User: A phenylalanine lies amid the hydrophobic helical patch that this 78-residue minibinder is modelled to cover. The target is a MIF4G domain-containing protein from Rotaria.

Target: MVHARGILASAIIQAQEKSPNKTNVYAAFICIINPKFPQISQLICKRAISLYRESFMANERKKTFIMIKFLAHLINQRMLHEKIAFQILDVLLRNVSSNSVKLAIRFLNQCGQK

Starting binder: KIKIKKKDLLPILELLAEFKIKAKKKKKDKDDKDYDEEKEKEKFLKEIEKLFYENNKDNDDYFSSEEAYKFVDKLLKL

Predicted structure:
């Protein structure tokens, strides 16, 4: 049962990665199940943050956006605190480039969607 | 008012089948390595699809919170 939570968490994250246009649906599903299964929601949030950091440090621009899009929608569903959005922006804008500005603009556009 | 179509969750079911098959293969490291992954994947998918439609009988294609709880609860027991 405990490892089944990890398997489900991984499946949801990979489904979001393969279909980023449905990110809002996956974030909403996490929000719906959170009251009964908070350990699953917490695990997904922790793994999504880790994947964002890994992809950013590896300079994988496409994967970085996919993951910050997921984080934005988790913030919109209140599965993550708003301060995470400011932390992401701080990282993206610390060493300004045309690519980091584009990522920040795209991320902000996602944070405004409900 | 979060509306989730039941069909939008189908990719999750397919990935669950993949992960469950991988976990099962690791346990059979000592045994026959001619383990039929495709047959086991199809069997697992049929079980999940049955659970998915059995627990989602309202006719509006959308999950209620209670349907989502029952769905996840059953997935965790597979």
């Amino acid at each position: 049962m405990v490892h089944a939570r990890g398997i489900l968490a991984s499946a949801i994250i990979q489904a979001q990665e393969k279909s980023p246009n449905k990110t809002n649906v996956y974030a909403a599903f996490i929000c719906i199940i959170n009251p009964k299964f908070p350990q699953i929601s917490q695990l997904i949030c922790k793994r999504a943050i880790s994947l964002y950091r890994e992809s950013f440090m590896a300079n994988e621009r496409k994967k970085t956006f996919i993951m910050i899009k997921f984080l934005a929608h988790l913030i919109n569903q209140r599965m993550l605190h708003e301060k995470i959005a400011f932390q992401i922006l701080d990282v993206l804008l610390r060493n300004v480039s045309s690519n980091s500005v584009k990522l920040a603009i795209r991320f902000l556009n996602q944070c405004g969607q409900k | 008012k979060i509306k989730i179509k039941k069909k939008d969750l189908l990719p999750i079911l397919e990935l669950l089948a993949e992960f469950k098959i991988k976990a099962k293969k690791k346990k059979k490291d000592k045994d026959d390595k001619d383990y039929d992954e495709e047959k086991e994947k199809e069997k697992f998918l049929k079980e999940i699809e049955k659970l998915f439609y059995e627990n989602n009988k309202d006719n509006d294609d959308y999950f209620s919170s209670e349907e989502a709880y029952k769905f996840v609860d059953k997935l965790l027991k597979l």

How do they meet?

Reply: That residue is target Phe29, touched by binder Ile4 from the first strand, Leu9 from the first helix and Val72 from the third. All structures and effects here come from computation, not experiment. Each step edits the parent, meaning the best design so far.

User: Binder Phe19 touches target Ile7, Ser10, Ala11 and Gln14, while binder Ala68 grazes target Phe29, Ile32 and Ile33. Imagine a version differing only by F19N and A68I. How does its affinity compare?

Reply: Predicted affinity is higher, so this becomes the parent. Asn19 hydrogen-bonds to target Gln14, and Ile68 rests against target Phe29 and Ile32. Either the polar bond or the fuller hydrophobic packing could be responsible.

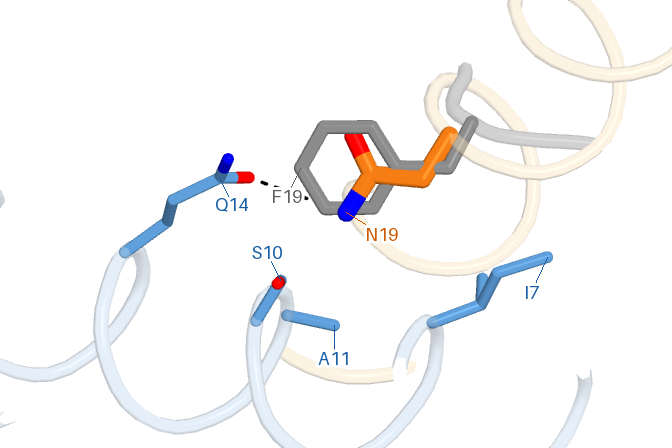
F19N, with the old side chain gray, the new one orange and target Ile7, Ser10, Ala11 and Gln14 blue. Dashes in these pictures mark polar contacts in a single prediction; the description keeps to bonds found in a majority of the models.

User: Binder Asp8 forms a salt bridge with target Lys22, and binder Ile12 touches the target's Ile12, Tyr26 and Phe29. If I introduce D8I and I12K, does binding go down?

Reply: Yes, predicted binding drops sharply, and the binder has no reliable placement. Removing a salt bridge while pushing charge into a hydrophobic patch is a plausible cause.

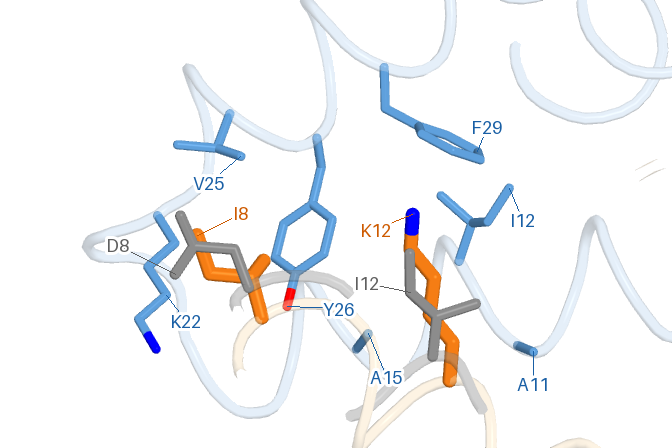
D8I and I12K with target Ile12, Lys22, Tyr26 and Phe29.

User: Binder Ile2, in a loop, touches target Ala28, and binder Leu9 touches target Phe29. Give me a call on I2D with L9Y: keep, cut or indifferent?

Reply: Cut; predicted binding worsens. Tyr9 still meets target Phe29, but Asp2 makes no lasting contact, perhaps because a carboxylate suits that nonpolar surface poorly.

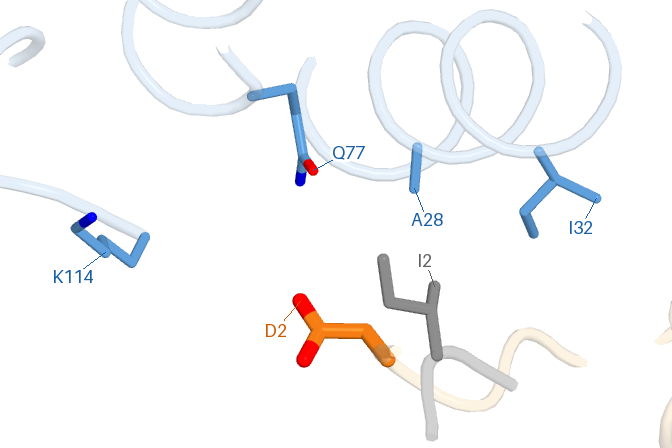
I2D with target Ala28 and Ile32.

User: The next step is L9Y, A23H, I68W and L76I. Binder Leu9 and Ile68 share target Phe29, Ala23 grazes target His3 and Ile7, and Leu76 sits among target Ala4, Arg5, Phe37 and Ile40. How does affinity compare?

Reply: It is predicted to be far lower. His23 hydrogen-bonds to target His3 and Trp68 retains the old contacts, but Tyr9 disengages and Ile76 hardly reaches its pocket. Isoleucine branches nearer the backbone than leucine, which may spoil the fit.

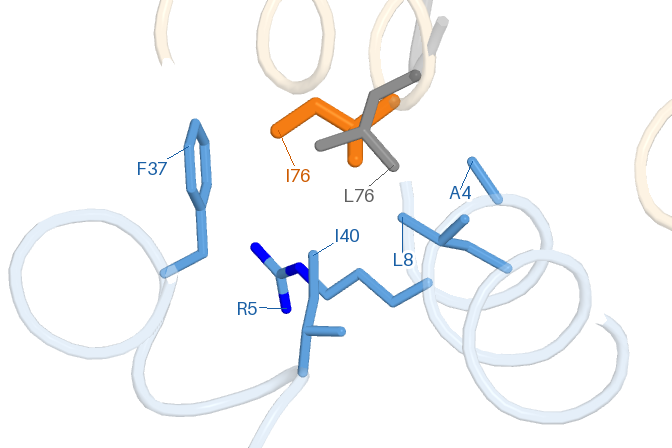
L76I with target Ala4, Arg5, Phe37 and Ile40.

User: Binder Leu15 lies against target Ala11, Gln14 and Ala15. If I introduce L15I, with L9A beside target Phe29 and L76F in that same pocket, does binding go down?

Reply: Yes, it falls steeply in the prediction. Ile15 and Phe76 keep the same neighbours, but Ala9 loses target Phe29, probably being too short, and binder Asn19 loses its hydrogen bond.

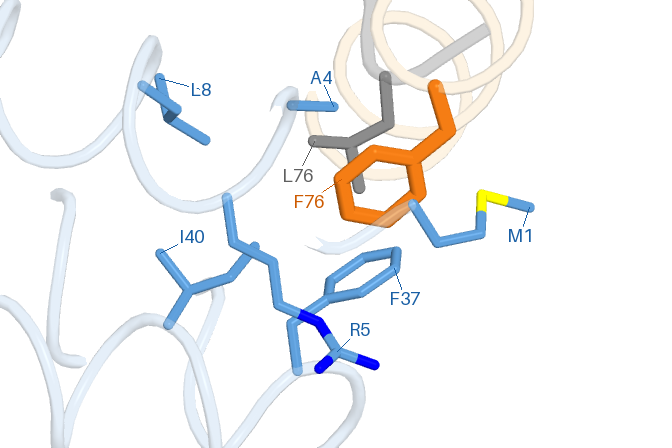
L76F with target Ala4, Arg5, Phe37 and Ile40.

User: Binder Tyr69 touches target Ile32 and Lys36, hydrogen-bonding to the former's backbone, and binder Val72 touches target Phe37. Keep or cut Y69Q with V72D?

Reply: Cut; modelled binding is much worse. Gln69 preserves the backbone bond, but Asp72 lies against target Phe29 and Ile33. Burying that charge probably costs more than a new salt bridge from binder Asp73 to target Lys36 repays.

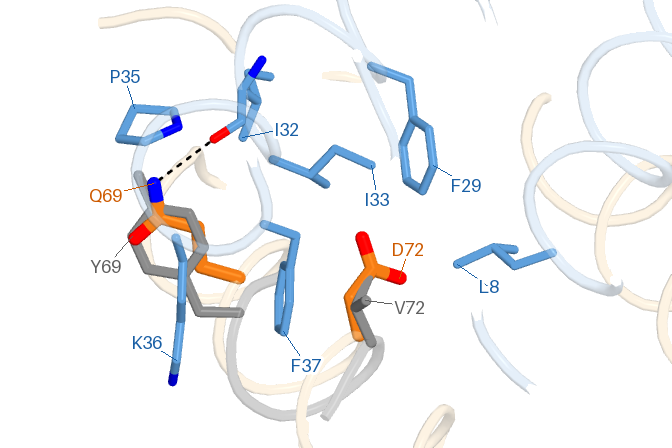
Y69Q and V72D with target Phe29, Ile32, Ile33, Lys36 and Phe37.

User: Imagine only I2E and L76W, changing the binder's contacts with target Ala28 and the target Phe37 pocket. How does affinity compare?

Reply: Expected affinity is lower than the parent's. Glu2 merely brushes target Ile32, while Trp76 keeps the pocket contacts. Another acid at position 2 may sacrifice packing, or tryptophan may be too bulky.

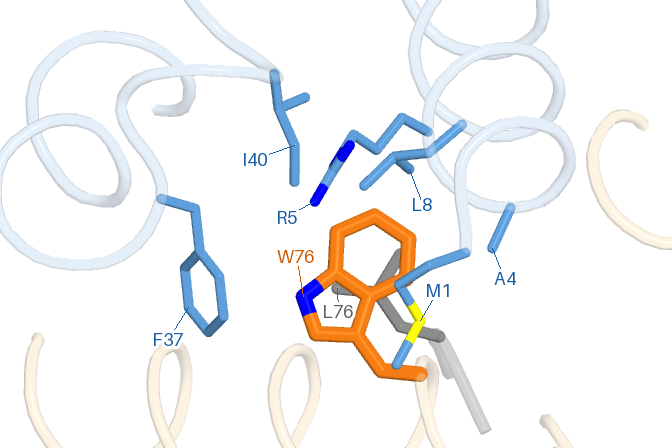
L76W with target Ala4, Arg5, Phe37 and Ile40.

User: Binder Asp8 pairs with target Lys22, Tyr69 meets target Ile32 and Lys36, and Tyr62, on the binder's second strand, has no stable contact. Do D8N, Y62E and Y69T lower binding?

Reply: No, predicted binding goes up, making this the parent. Asn8 touches target Lys22 and makes a backbone hydrogen bond with target Tyr26. Thr69 stays against target Lys36, which gains a salt bridge to binder Asp73. Binder Ser65 and Val72 gain target Ile32 and Phe29, respectively. The smaller threonine may let the third helix settle, though no edit is isolated.

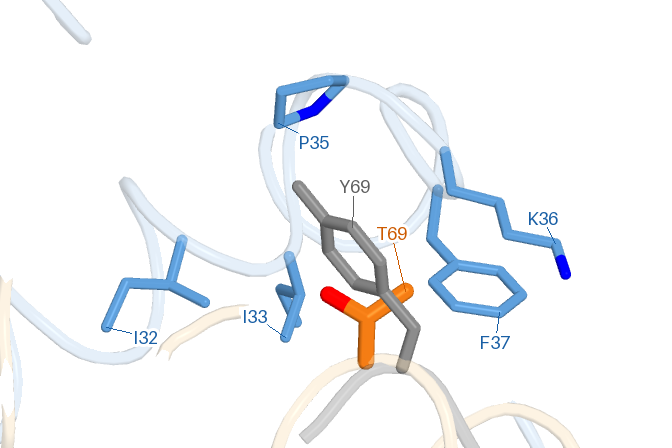
Y69T with target Ile32, Ile33, Lys36 and Phe37.

User: Binder Ile4 covers target Ala28, Phe29 and Ile32. Binder Asn19 bonds to target Gln14, Ala23 grazes target Ile7, and Ser65 touches target Ile32. Your call on I4H, N19Q, A23I and S65N?

Reply: Cut; computed binding worsens greatly. Gln19 and Ile23 touch target Ile7 and Asn65 keeps target Ile32, but the bond to target Gln14 disappears. His4 hydrogen-bonds to the backbone of target Val25 and Phe29, possibly a poor trade for isoleucine's hydrophobic cover.

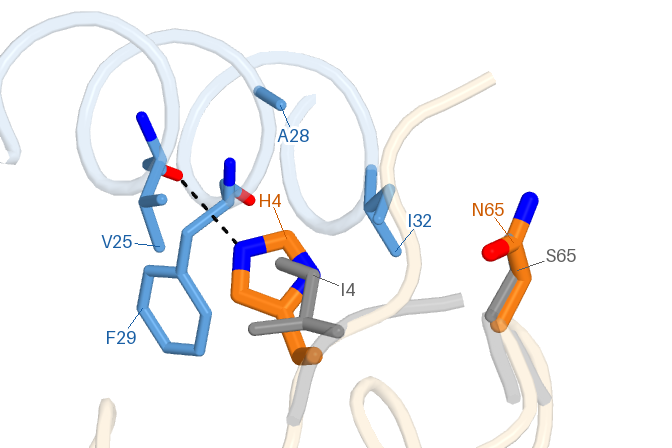
I4H and S65N with target Val25, Ala28, Phe29 and Ile32.

User: Binder Asn8 meets target Lys22 and Tyr26, and binder Val72 meets target Phe29, Ile33 and Phe37. How does a version with N8Y and V72F compare?

Reply: Its predicted affinity is lower. Tyr8 touches target Lys22 and Val25 without the backbone bond. Phe72 reaches target Leu8 but leaves Ile33 and Phe37, suggesting that the ring cannot sit where valine does.

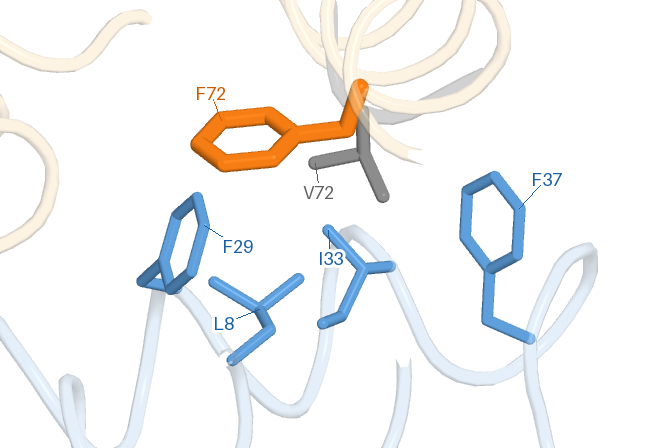
V72F with target Leu8, Phe29, Ile33 and Phe37.

User: Binder Pro11 skims target Ala15 and Tyr26, binder Ile12 touches target Ile12 and Tyr26, and binder Ala23 skims target Ile7. With P11V, I12W and A23T, does binding go down?

Reply: Yes, it is predicted to drop. Val11 reaches target Ala15 and Lys18, Trp12 spreads over target Leu8, Ala11, Ile12 and Phe29, and Thr23 changes little. Tryptophan gives up target Tyr26 and may crowd the interface.

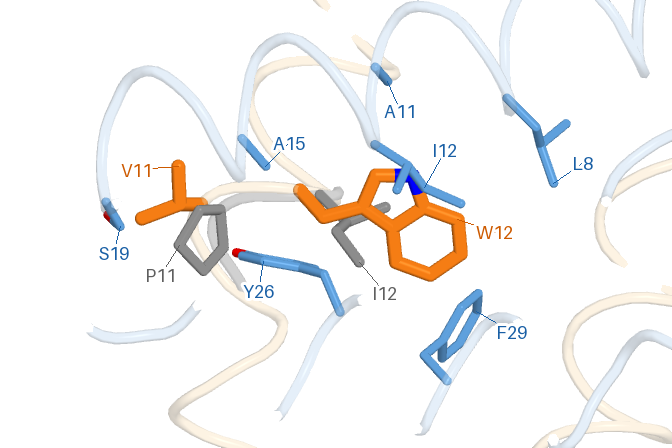
P11V and I12W with target Leu8, Ile12, Ala15, Tyr26 and Phe29.

User: Keep or cut K7R, I12K and L15F? Binder Lys7 grazes target Lys22, binder Ile12 meets target Ile12 and Tyr26, and binder Leu15 covers target Ala11, Gln14 and Ala15.

Reply: Cut; predicted binding is far weaker. Arg7 has no lasting contact, and Phe15 adds target Lys18. Lys12 leaves target Ile12 and hydrogen-bonds to target Ser19, as though its charge is escaping the hydrophobic patch.

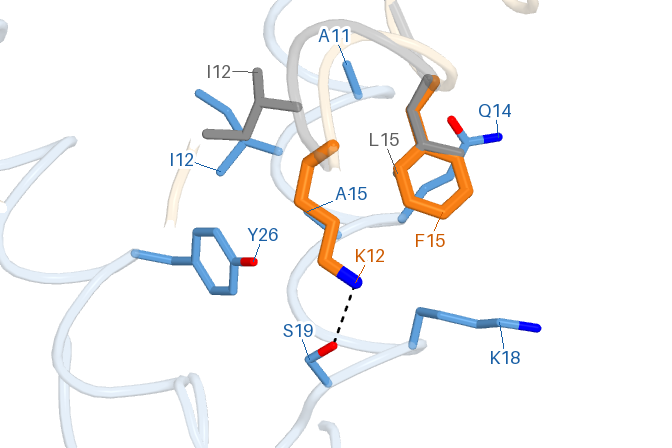
I12K and L15F with target Ile12, Ala15, Lys18, Ser19 and Tyr26.

User: Imagine L9V, I12V and K20E. Binder Leu9 touches target Phe29, binder Ile12 touches target Ile12 and Tyr26, and binder Lys20 brushes target Ile7. How does affinity compare?

Reply: Predicted affinity is roughly unchanged, so the parent stays. Val9 holds target Phe29, Val12 meets target Ala11 and Tyr26, and Glu20 reaches target Met1 and the backbone of target Val2. Valine apparently preserves enough hydrophobic packing.

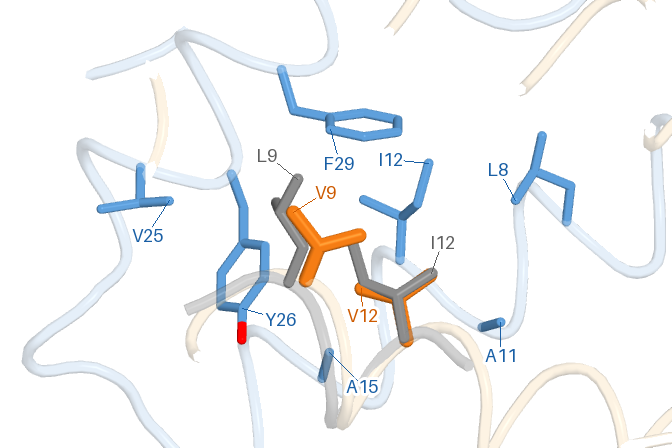
L9V and I12V with target Ala11, Ile12, Tyr26 and Phe29.

User: Binder Leu16 rests on target Ile7, Leu8 and Ala11. If I combine L16W with L9Y, N19I and L76V, altering contacts with target Phe29, Gln14 and Phe37, does binding go down?

Reply: Yes, modelled binding drops heavily. No dependable arrangement emerges, so contacts cannot explain it. Crowding at position 16 and an underfilled pocket at 76 are possibilities.

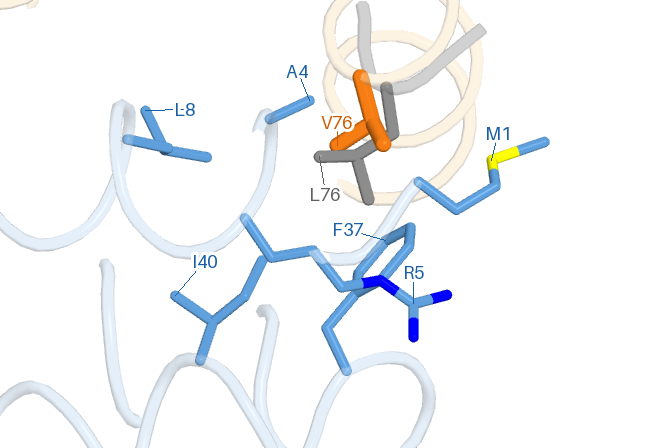
L76V with target Ala4, Arg5, Phe37 and Ile40.

User: What is the call on L9M and I12P, where the parent touches target Phe29, Ile12 and Tyr26?

Reply: Cut; predicted binding is much worse, with no trustworthy placement. Proline lacks a backbone amide hydrogen, and a second one beside binder Pro11 may distort the first helix.

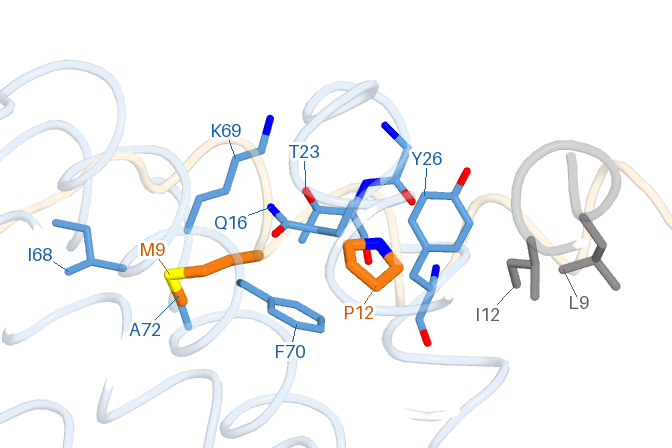
L9M and I12P laid onto the parent's pose, with target Gln16, Lys22, Thr23 and Tyr26.

User: Imagine L15F, K20H, K22E and K27E. Binder Leu15 covers target Ala11, Gln14 and Ala15, and binder Lys20 brushes target Ile7. The binder's Lys22 and Lys27 make no stable contact. How does affinity compare?

Reply: Predicted affinity is higher, and this becomes the parent. Phe15 extends to target Lys18, while His20 only brushes target Ile7 and the glutamates stay free. Binder Pro11 gains target Ala15, binder Ile12 gains target Phe29, and Asn19 bonds to the backbone of target Ile7. The broader ring or reduced positive charge may help. The earlier loss involving L15F may therefore reflect the accompanying I12K.

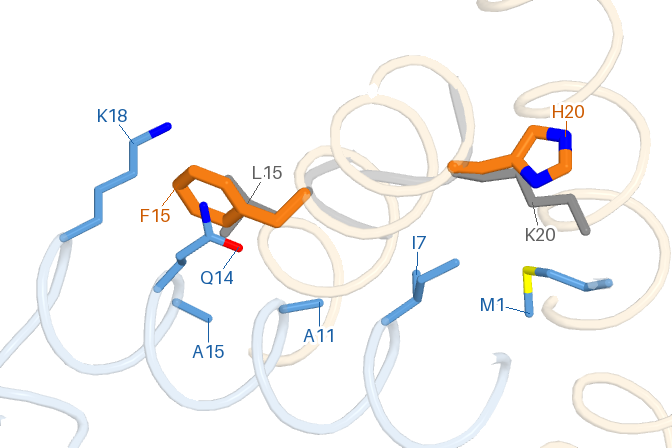
L15F and K20H with target Ile7, Ala11, Gln14, Ala15 and Lys18.

User: Binder Ile4 and Leu9 share target Phe29, Thr69 touches target Lys36, and Phe44, in the binder's second helix, has no lasting target contact. Do I4Y, L9Q, F44V and T69P reduce binding?

Reply: Yes, predicted binding drops sharply, leaving no reliable pose to inspect. Polar groups near target Phe29, a helical proline or a weakened binder fold could each contribute.

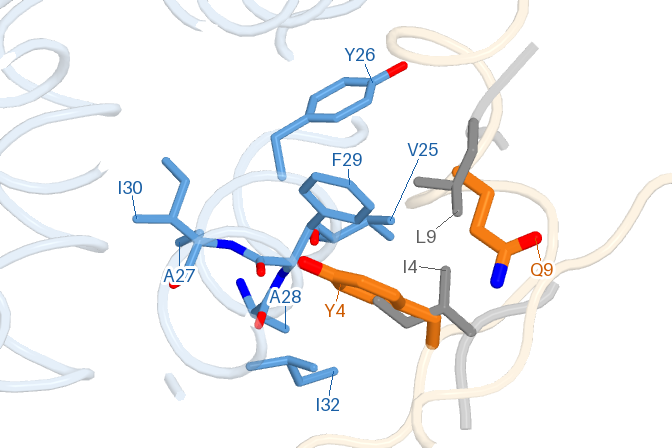
I4Y and L9Q laid onto the parent's pose, with target Tyr26, Ala28, Phe29 and Ile32.

User: Binder Pro11 touches target Ala15, Leu75 touches target Leu8, and binder Lys46 has no regular partner on the target. P11F, K46A and L75V: keep, cut or indifferent?

Reply: Indifferent; computed binding is flat, and the parent stays. Phe11 adds target Lys18 and Ser19, Ala46 remains free, and target Leu8 loses Val75 but gains binder Val72. The changes may offset one another.

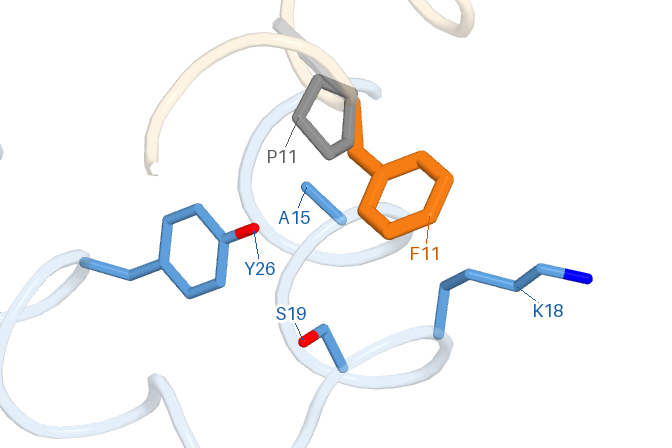
P11F with target Ala15, Lys18, Ser19 and Tyr26.

User: Which design is best overall?

Reply: The one carrying D8N, L15F, F19N, K20H, K22E, K27E, Y62E, A68I and Y69T. It is predicted to bind far better than the start, with a confidently modelled interface.

Final binder: KIKIKKKNLLPILEFLAENHIEAKKKEKDKDDKDYDEEKEKEKFLKEIEKLFYENNKDNDDEFSSEEITKFVDKLLKL

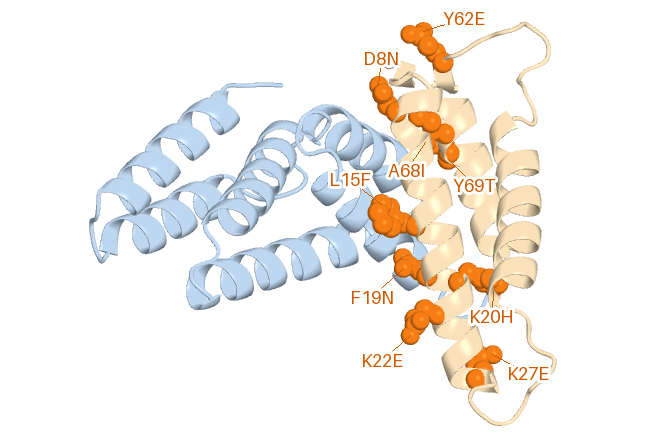
The final complex, with the target pale blue, the binder pale orange and side chains that differ from the start as orange spheres.

User: What does this target want from a binder?

Reply: The predictions favor medium-sized aliphatic side chains around target Phe29, supplied by binder Ile4, Leu9, Ile12, Ile68 and Val72, with valine apparently tolerated at 9 and 12. Binder Leu16 covers target Ile7, Leu8 and Ala11. Binder Leu76 fills the pocket by target Phe37, and every variant replacing it fares worse.

Around that core, they favor binder Phe15 reaching target Lys18, Asn8 and Asn19 making hydrogen bonds with target Tyr26 and Gln14, and a small Thr69 beside the salt bridge from binder Asp73 to target Lys36.

They argue against charge or large rings at binder positions 12 and 72, acids at 2, and new prolines in the contacting helices. Because every step combines edits, these preferences for individual positions remain inferences.